Mutations in a minibinder against a HicB-like antitoxin

The target was a HicB-like antitoxin domain-containing protein from Eubacteriales, or possibly one domain of it.

Target sequence: MKQVYPTFIVNTNDGSEHPFLVCVPDMEIFTEGDTFADAIEMARDAIGLTGISMEDHKEQLPVPSDQNTAIGKVKHDTEDIDFSKGILTYVDVDFSEYRKKIDTKTVRRNVALPSWLNYEAEHAGINVSRVLQEALMNVLNVKRNI

Starting binder: DPEEVLESAYRAVEEAGKLSPRLERRYHQALAAYRRWERSGGTSESDRILFRLNKNRFLRAVEEAVRQ

Backbone model:
């Protein structure tokens, strides 16, 4: 199913690597990006992941707000950032296609291990990638397809 | 310790039997934002703001859930 959600983007212009802050009020998302285009892609990914999580927990996806409702949702006393003063855009996500995308994709990630631990794992013949995946699933309290 | 504050709130809502998928998502979002800010050495203002936004949203949801 394809949905289009209002998304607010504020450029903090603070000299950091990710100066674009993002709020998707209907999905209760805060994220960031290094450019405006990157911020839109980060929003799309966050919406996709959140929507899939909702479907897996048998929650209903939020109905996209109109502009006035979305502005009302982001008008809060939040630090130095007022998202209602940012750029309002609309981000489309096809949740069926997004689920297919993540189900077939393996993400590589570099991790740092103490050298003694890496040595022990190698000599025990441990599949470090599998152990990491299982540990993360346990910490996140998620089960694969259950 | 920000991580301990988040964990304590999580345990409180779990013990109250009020934990929900929505609260789980907010908890993990706040942890991720904290760890990103910590990895930057605490020098990124955008990472700090992102952490505060996610933390405050989670803690308010916990407070609301426990009140019910």
């Amino acid at each position: 199913m394809k949905q289009v959600y209002p998304t607010f983007i504020v450029n903090t212009n603070d000299g950091s690597e990710h100066p674009f802050l993002v709020c998707v009020p209907d999905m209760e998302i805060f994220t960031e990006g290094d450019t405006f285009a990157d911020a839109i892609e980060m929003a799309r990914d966050a919406i996709g992941l959140t929507g899939i999580s909702m479907e897996d927990h048998k929650e209903q996806l939020p109905v996209p707000s109109d502009q006035n409702t979305a502005i009302g949702k982001v008008k809060h006393d939040t630090e130095d950032i007022d998202f209602s003063k940012g750029i309002l855009t609309y981000v489309d996500v096809d949740f069926s296609e997004y689920r297919k995308k993540i189900d077939t994709k393996t993400v590589r990630r570099n991790v740092a291990l103490p050298s003694w631990l890496n040595y022990e794992a190698e000599h025990a013949g441990i599949n470090v990638s599998r152990v990491l995946q299982e540990a993360l699933m346990n910490v996140l309290n998620v089960k694969r397809n259950i | 310790d920000p991580e301990e504050v988040l964990e304590s709130a999580y345990r409180a809502v779990e013990e109250a039997g009020k934990l929900s998928p929505r609260l789980e998502r907010r908890y993990h979002q706040a942890l991720a934002a904290y760890r990103r800010w910590e990895r930057s050495g605490g020098t990124s203002e955008s990472d700090r703001i992102l952490f505060r936004l996610n933390k405050n949203r989670f803690l308010r949801a916990v407070e609301e859930a426990v009140r019910q």

All structures and changes in binding described here were computed, and none was measured.

The first candidate, D47F, scored about level with the starting design. Binder Asp47 had sat near the like-charged target Glu32, and phenylalanine replaced that pairing with side-chain contact. Binder Ser46 meanwhile lost a backbone hydrogen bond to target Asp14, possibly offsetting any benefit. The starting design remained the parent.

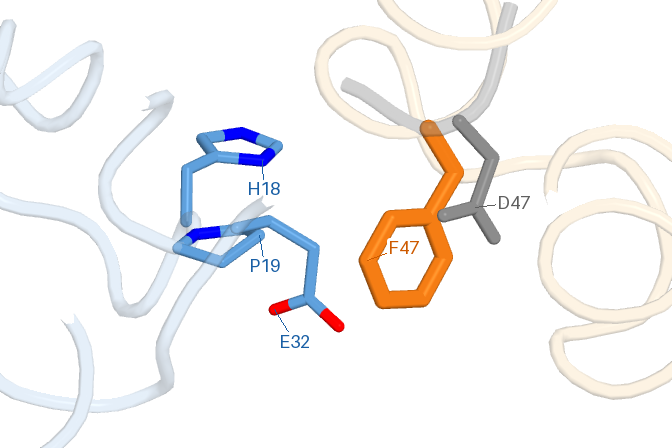
D47F near target His18, Pro19 and Glu32, with the old side chain gray, the new one orange and target residues blue. Each close-up shows one of several predicted models, with close polar atoms joined by dashes; only those that persist from model to model count as bonds in the text.

L50Y was predicted to bind far worse. Leu50, on binder helix 3, had rested against target strand residues Phe30, Thr31 and Glu32. With tyrosine the complex could not be modelled reliably, which suggested too little room for a large, polar-tipped ring.

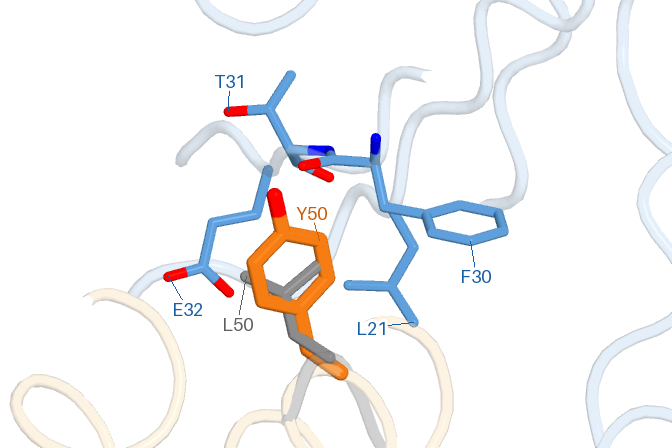
L50Y laid onto the parent's pose, with target Leu21, Phe30, Thr31 and Glu32.

R67A left computed binding essentially unchanged and was not kept. Neither arginine nor alanine at this site near the binder's C-terminus made lasting contact with the target.

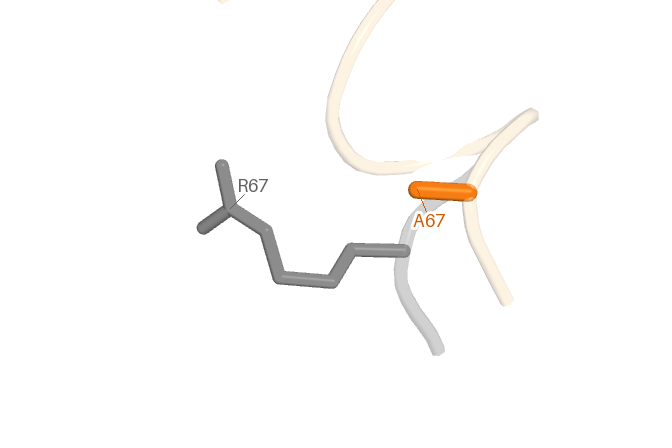
R67A, with no target residue close enough to draw.

The pair R22K/R52G underperformed the parent in silico. Lysine preserved the salt bridge from binder helix 2 to target Glu28, and binder position 52 had no consistent contact before or after. Binder Ser46 did lose its hydrogen bond to target Thr12. Glycine may have loosened helix 3, but the mutations' effects could not be separated.

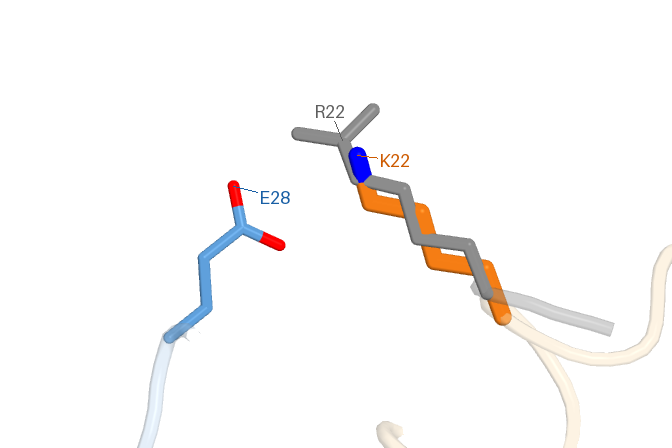
R22K beside target Glu28.

With L50G, computed binding went down. The leucine's packing against target Phe30, Thr31 and Glu32 gave way to glancing contact with target Leu21 and Glu32. Taken with the tyrosine result, this implied a space suited to a medium-sized hydrophobic side chain.

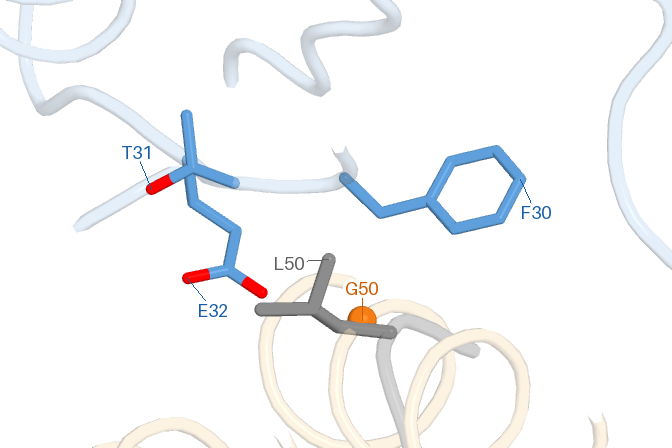
L50G with target Phe30, Thr31 and Glu32.

E45P scored above the parent and replaced it. Both glutamate and proline lay against target Asp14, but proline removed a negative charge beside that acidic residue. Proline also suits the start of a helix and may have steadied helix 3, where binder Ser46 gained a backbone hydrogen bond to target Ser16.

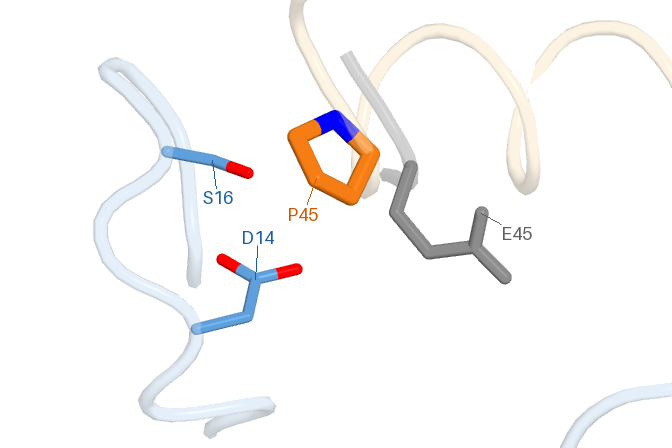
E45P beside target Asp14 and Ser16.

S46Y/I49W was far inferior by the score. Binder Ser46 had hydrogen-bonded to target loop residues Thr12, Asp14 and Ser16, while binder Ile49 had nestled against target Leu21 and Ile81. The variant had no dependable placement on the target. Crowding by the aromatic rings was plausible, though this candidate could not show which was responsible.

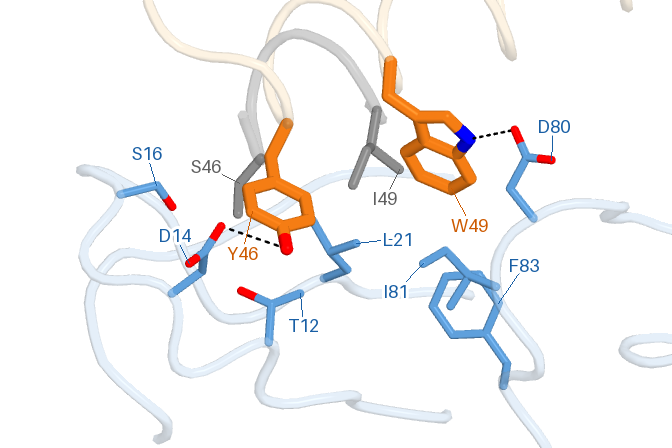
S46Y/I49W with target Thr12, Asp14, Ser16, Leu21, Asp80, Ile81 and Phe83.

Computed binding fell sharply with L53R. Binder Leu53 had sat against target Phe30 and Phe83. Arginine still reached both, adding a salt bridge to target Asp77 and hydrogen bonds to the backbone of target Asp77 and Ile81. However, binder Asn54 lost contact with target Phe30, and the backbone bond from binder Ser46 to target Ser16 disappeared. The new polar contacts probably could not repay the cost of placing a charge in an aromatic patch.

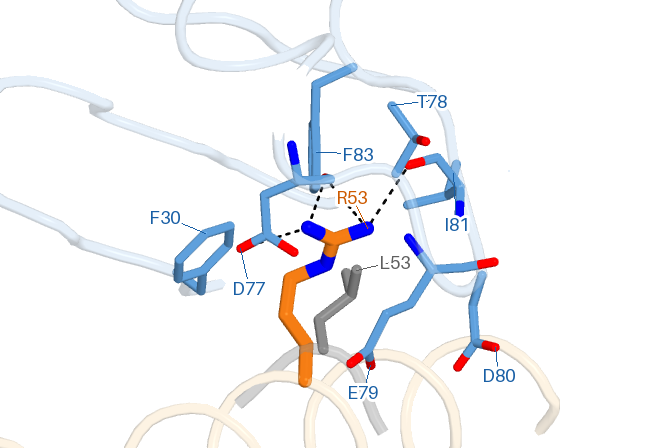
L53R among target Phe30, Asp77, Thr78, Glu79, Asp80, Ile81 and Phe83.

H28D was predicted to bind about as well as the parent, which stayed in place. Neither histidine nor aspartate at this helix 2 position engaged the target consistently.

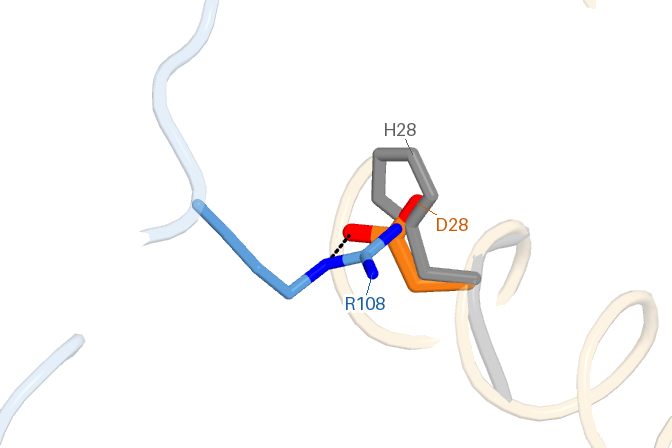
H28D near target Arg108, with the parent laid onto the new pose.

R35T also made little difference to the score and was set aside. Binder Arg35 had touched target Asn141, whereas threonine found no regular partner. The binder shifted, and its Asp47 gained a hydrogen bond to target His18. The arginine's contact appeared dispensable.

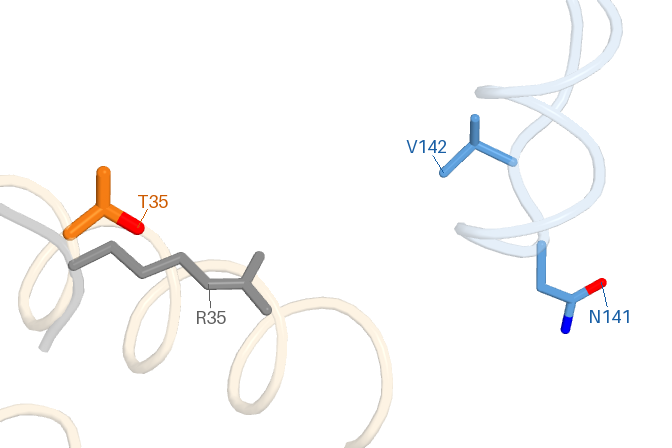
R35T near target Asn141 and Val142.

R22W scored below the parent. Tryptophan leaned against target Glu28 but could not replace the arginine's salt bridge, and binder Arg25 lost contact with target Met54. Binder Arg57 picked up a salt bridge to the same glutamate, apparently without making up the loss.

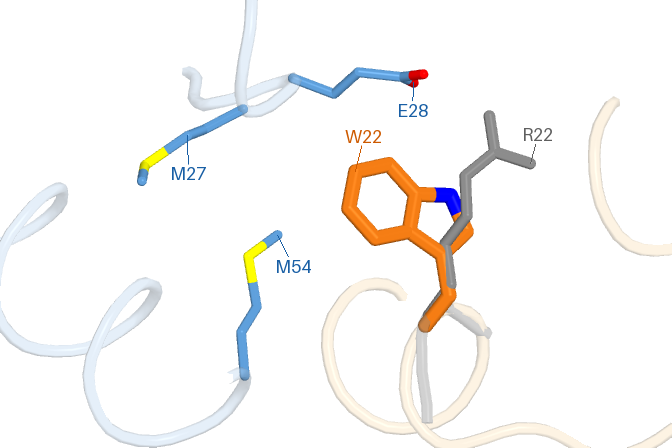
R22W with target Met27, Glu28 and Met54.

S44V underperformed by a wide margin in silico. Binder Ser44, in the loop before helix 3, had only grazed target Ser16, and valine just brushed target Asp14, Ser16 and His18. The larger change was at binder Ser46, which lost its hydrogen bonds to target Thr12 and Ser16 and bonded to target His18 instead. Serine often caps a helix, which valine cannot do, so Ser44 may have been positioning Ser46.

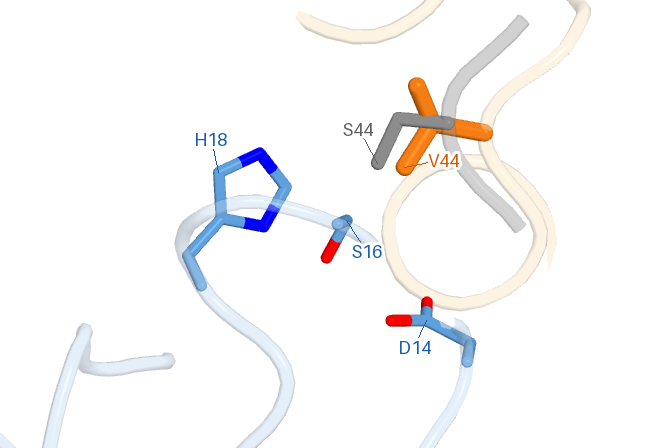
S44V near target Asp14, Ser16 and His18.

S46F was predicted to bind much worse, and no trustworthy complex emerged. Phenylalanine lacks the hydroxyl that binder Ser46 offered to target Thr12, Asp14 and Ser16, and it was probably too bulky for that loop. A ring at position 46 was thus enough for a large drop even with binder Ile49 intact.

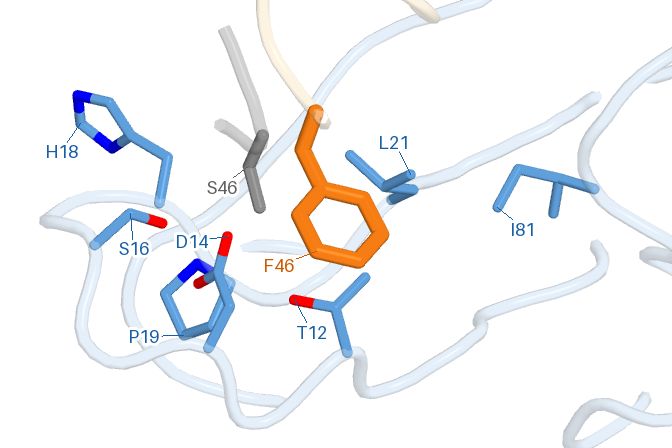
S46F with target Thr12, Asp14, Ser16, His18, Pro19, Leu21 and Ile81.

R36T/R57Q outperformed the parent in silico, and both mutations were carried forward. Binder Thr36 gave up the arginine's salt bridge to target Glu32 and scarcely reached it. Binder Gln57 lost a salt bridge to target Asp77 but kept the hydrogen bond to the backbone of target Glu28 and the packing against target Glu28 and Phe30. Binder Asp47 gained a hydrogen bond to target His18. These contacts did not clearly explain the gain, and neither mutation could be credited alone.

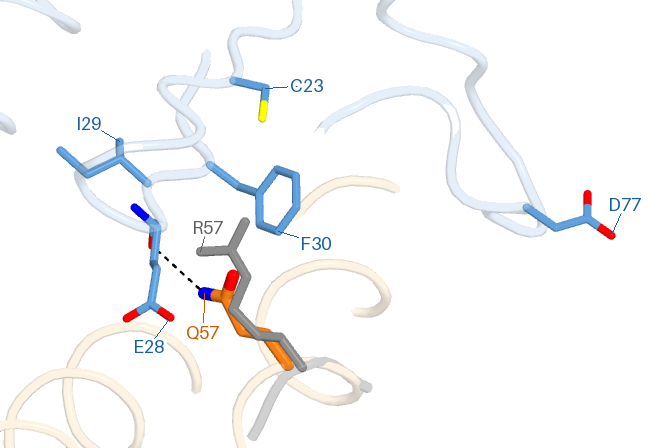
R57Q with target Cys23, Glu28, Ile29, Phe30 and Asp77.

Computed binding went up with R26L, which became the parent. Leucine kept the arginine's contact with target Glu28 but not its salt bridge. Around it, binder Arg22 settled against that glutamate, binder Gln29 hydrogen-bonded to its backbone, and binder Arg25 reached target Thr50. With Arg22 already supplying a charge partner, a shorter, neutral neighbor may have let helix 2 sit closer.

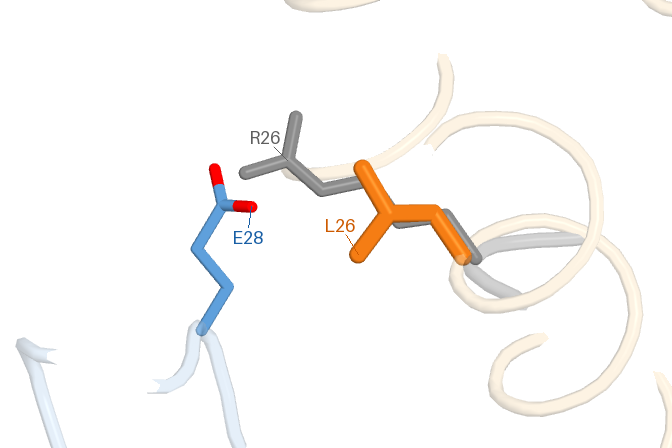
R26L beside target Glu28.

N56T/Q57D was inferior by the score. Binder position 56 lost its hydrogen bond to target Glu79. Binder Asp57 still touched target Phe30 but no longer engaged target Glu28, and binder Asn54 lost its bond to the backbone of target Phe30. Aspartate cannot donate a hydrogen bond as glutamine does and likely suited this acidic surface poorly, though either mutation could have contributed.

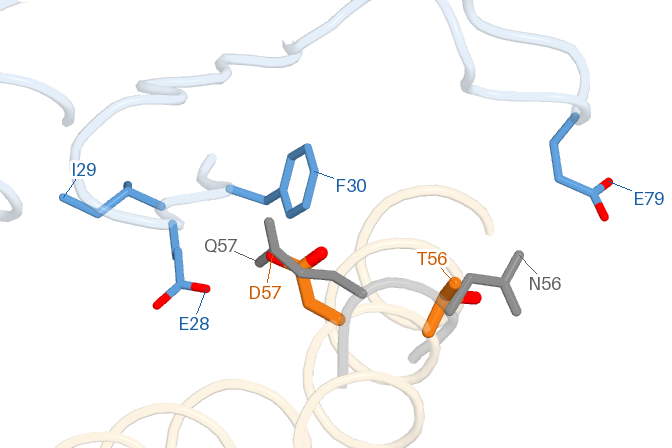
N56T/Q57D with target Glu28, Ile29, Phe30 and Glu79.

S46L/Q57N scored far below the parent. Binder Leu46 traded the serine's hydrogen bonds for packing against target Thr12, Asp14 and Pro19. Binder Asn57 kept the bond to the backbone of target Glu28 but packed only against target Phe30. The binder shifted, and its Arg25 let go of target Ser53. The other position 46 results made leucine the likelier cause, although it was not tested alone.

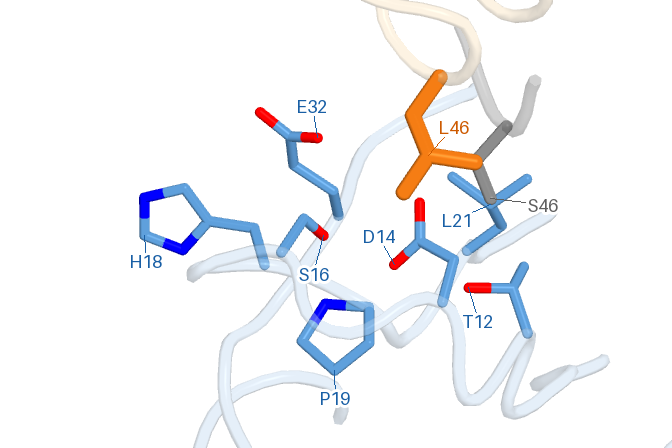
S46L with target Thr12, Asp14, Ser16, His18, Pro19, Leu21 and Glu32.

L53A was predicted to bind worse. Alanine still touched target Phe30 but fell short of target Phe83, and binder Arg25 lost its contacts with target Thr50 and Ser53. Since arginine had also lowered the score here, the site seemed to need both reach and hydrophobicity.

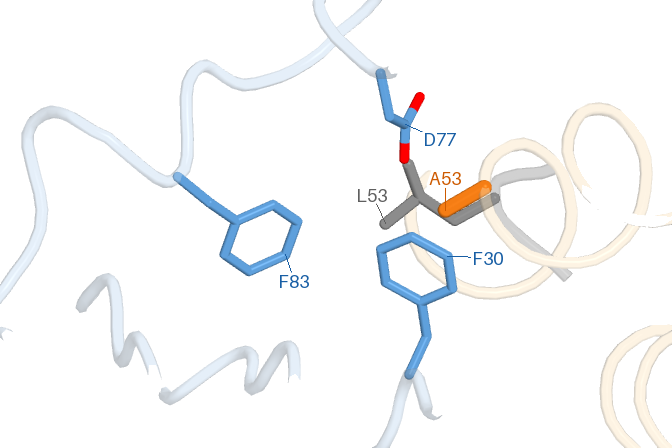
L53A with target Phe30, Asp77 and Phe83.

The best design overall was the parent carrying R26L/R36T/E45P/R57Q. It was predicted to bind far better than the starting design, with a confidently modelled interface.

Final binder: DPEEVLESAYRAVEEAGKLSPRLERLYHQALAAYRTWERSGGTSPSDRILFRLNKNQFLRAVEEAVRQ

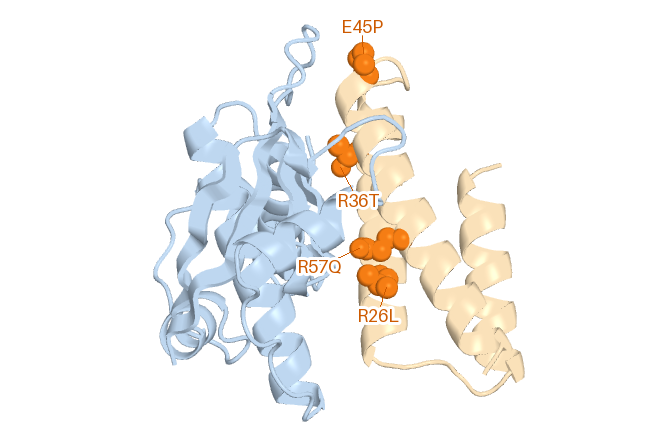
The final complex, with the target pale blue, the binder pale orange and the mutated side chains as orange spheres.

The predictions favored an interface built mainly on binder helix 3. Position 46 called for a small hydrogen-bonding residue, serine, facing target Thr12, Asp14 and Ser16, with Ser44 and Pro45 leading into it. Positions 50 and 53 called for leucine-sized hydrophobic side chains around target Phe30, with Leu53 also reaching target Phe83. Binder Ile49 covered target Leu21 and Ile81, and binder Asn54 and Gln57 offered neutral amides to the backbone of target Phe30 and Glu28, though none of these was tested alone.

On helix 2, the predictions favored Arg22 paired with target Glu28 and a neutral leucine at position 26. Binder Arg25, never mutated, lay along target Thr50, Ser53 and Met54 and paired with target Glu59. They disfavored bulk at binder position 46, valine at 44, tryptophan at 22, tyrosine or glycine at 50, arginine or alanine at 53, and possibly an acid at 57. Although the target surface was acidic, extra salt bridges were no guarantee of better computed binding, and every retained step removed a charged side chain.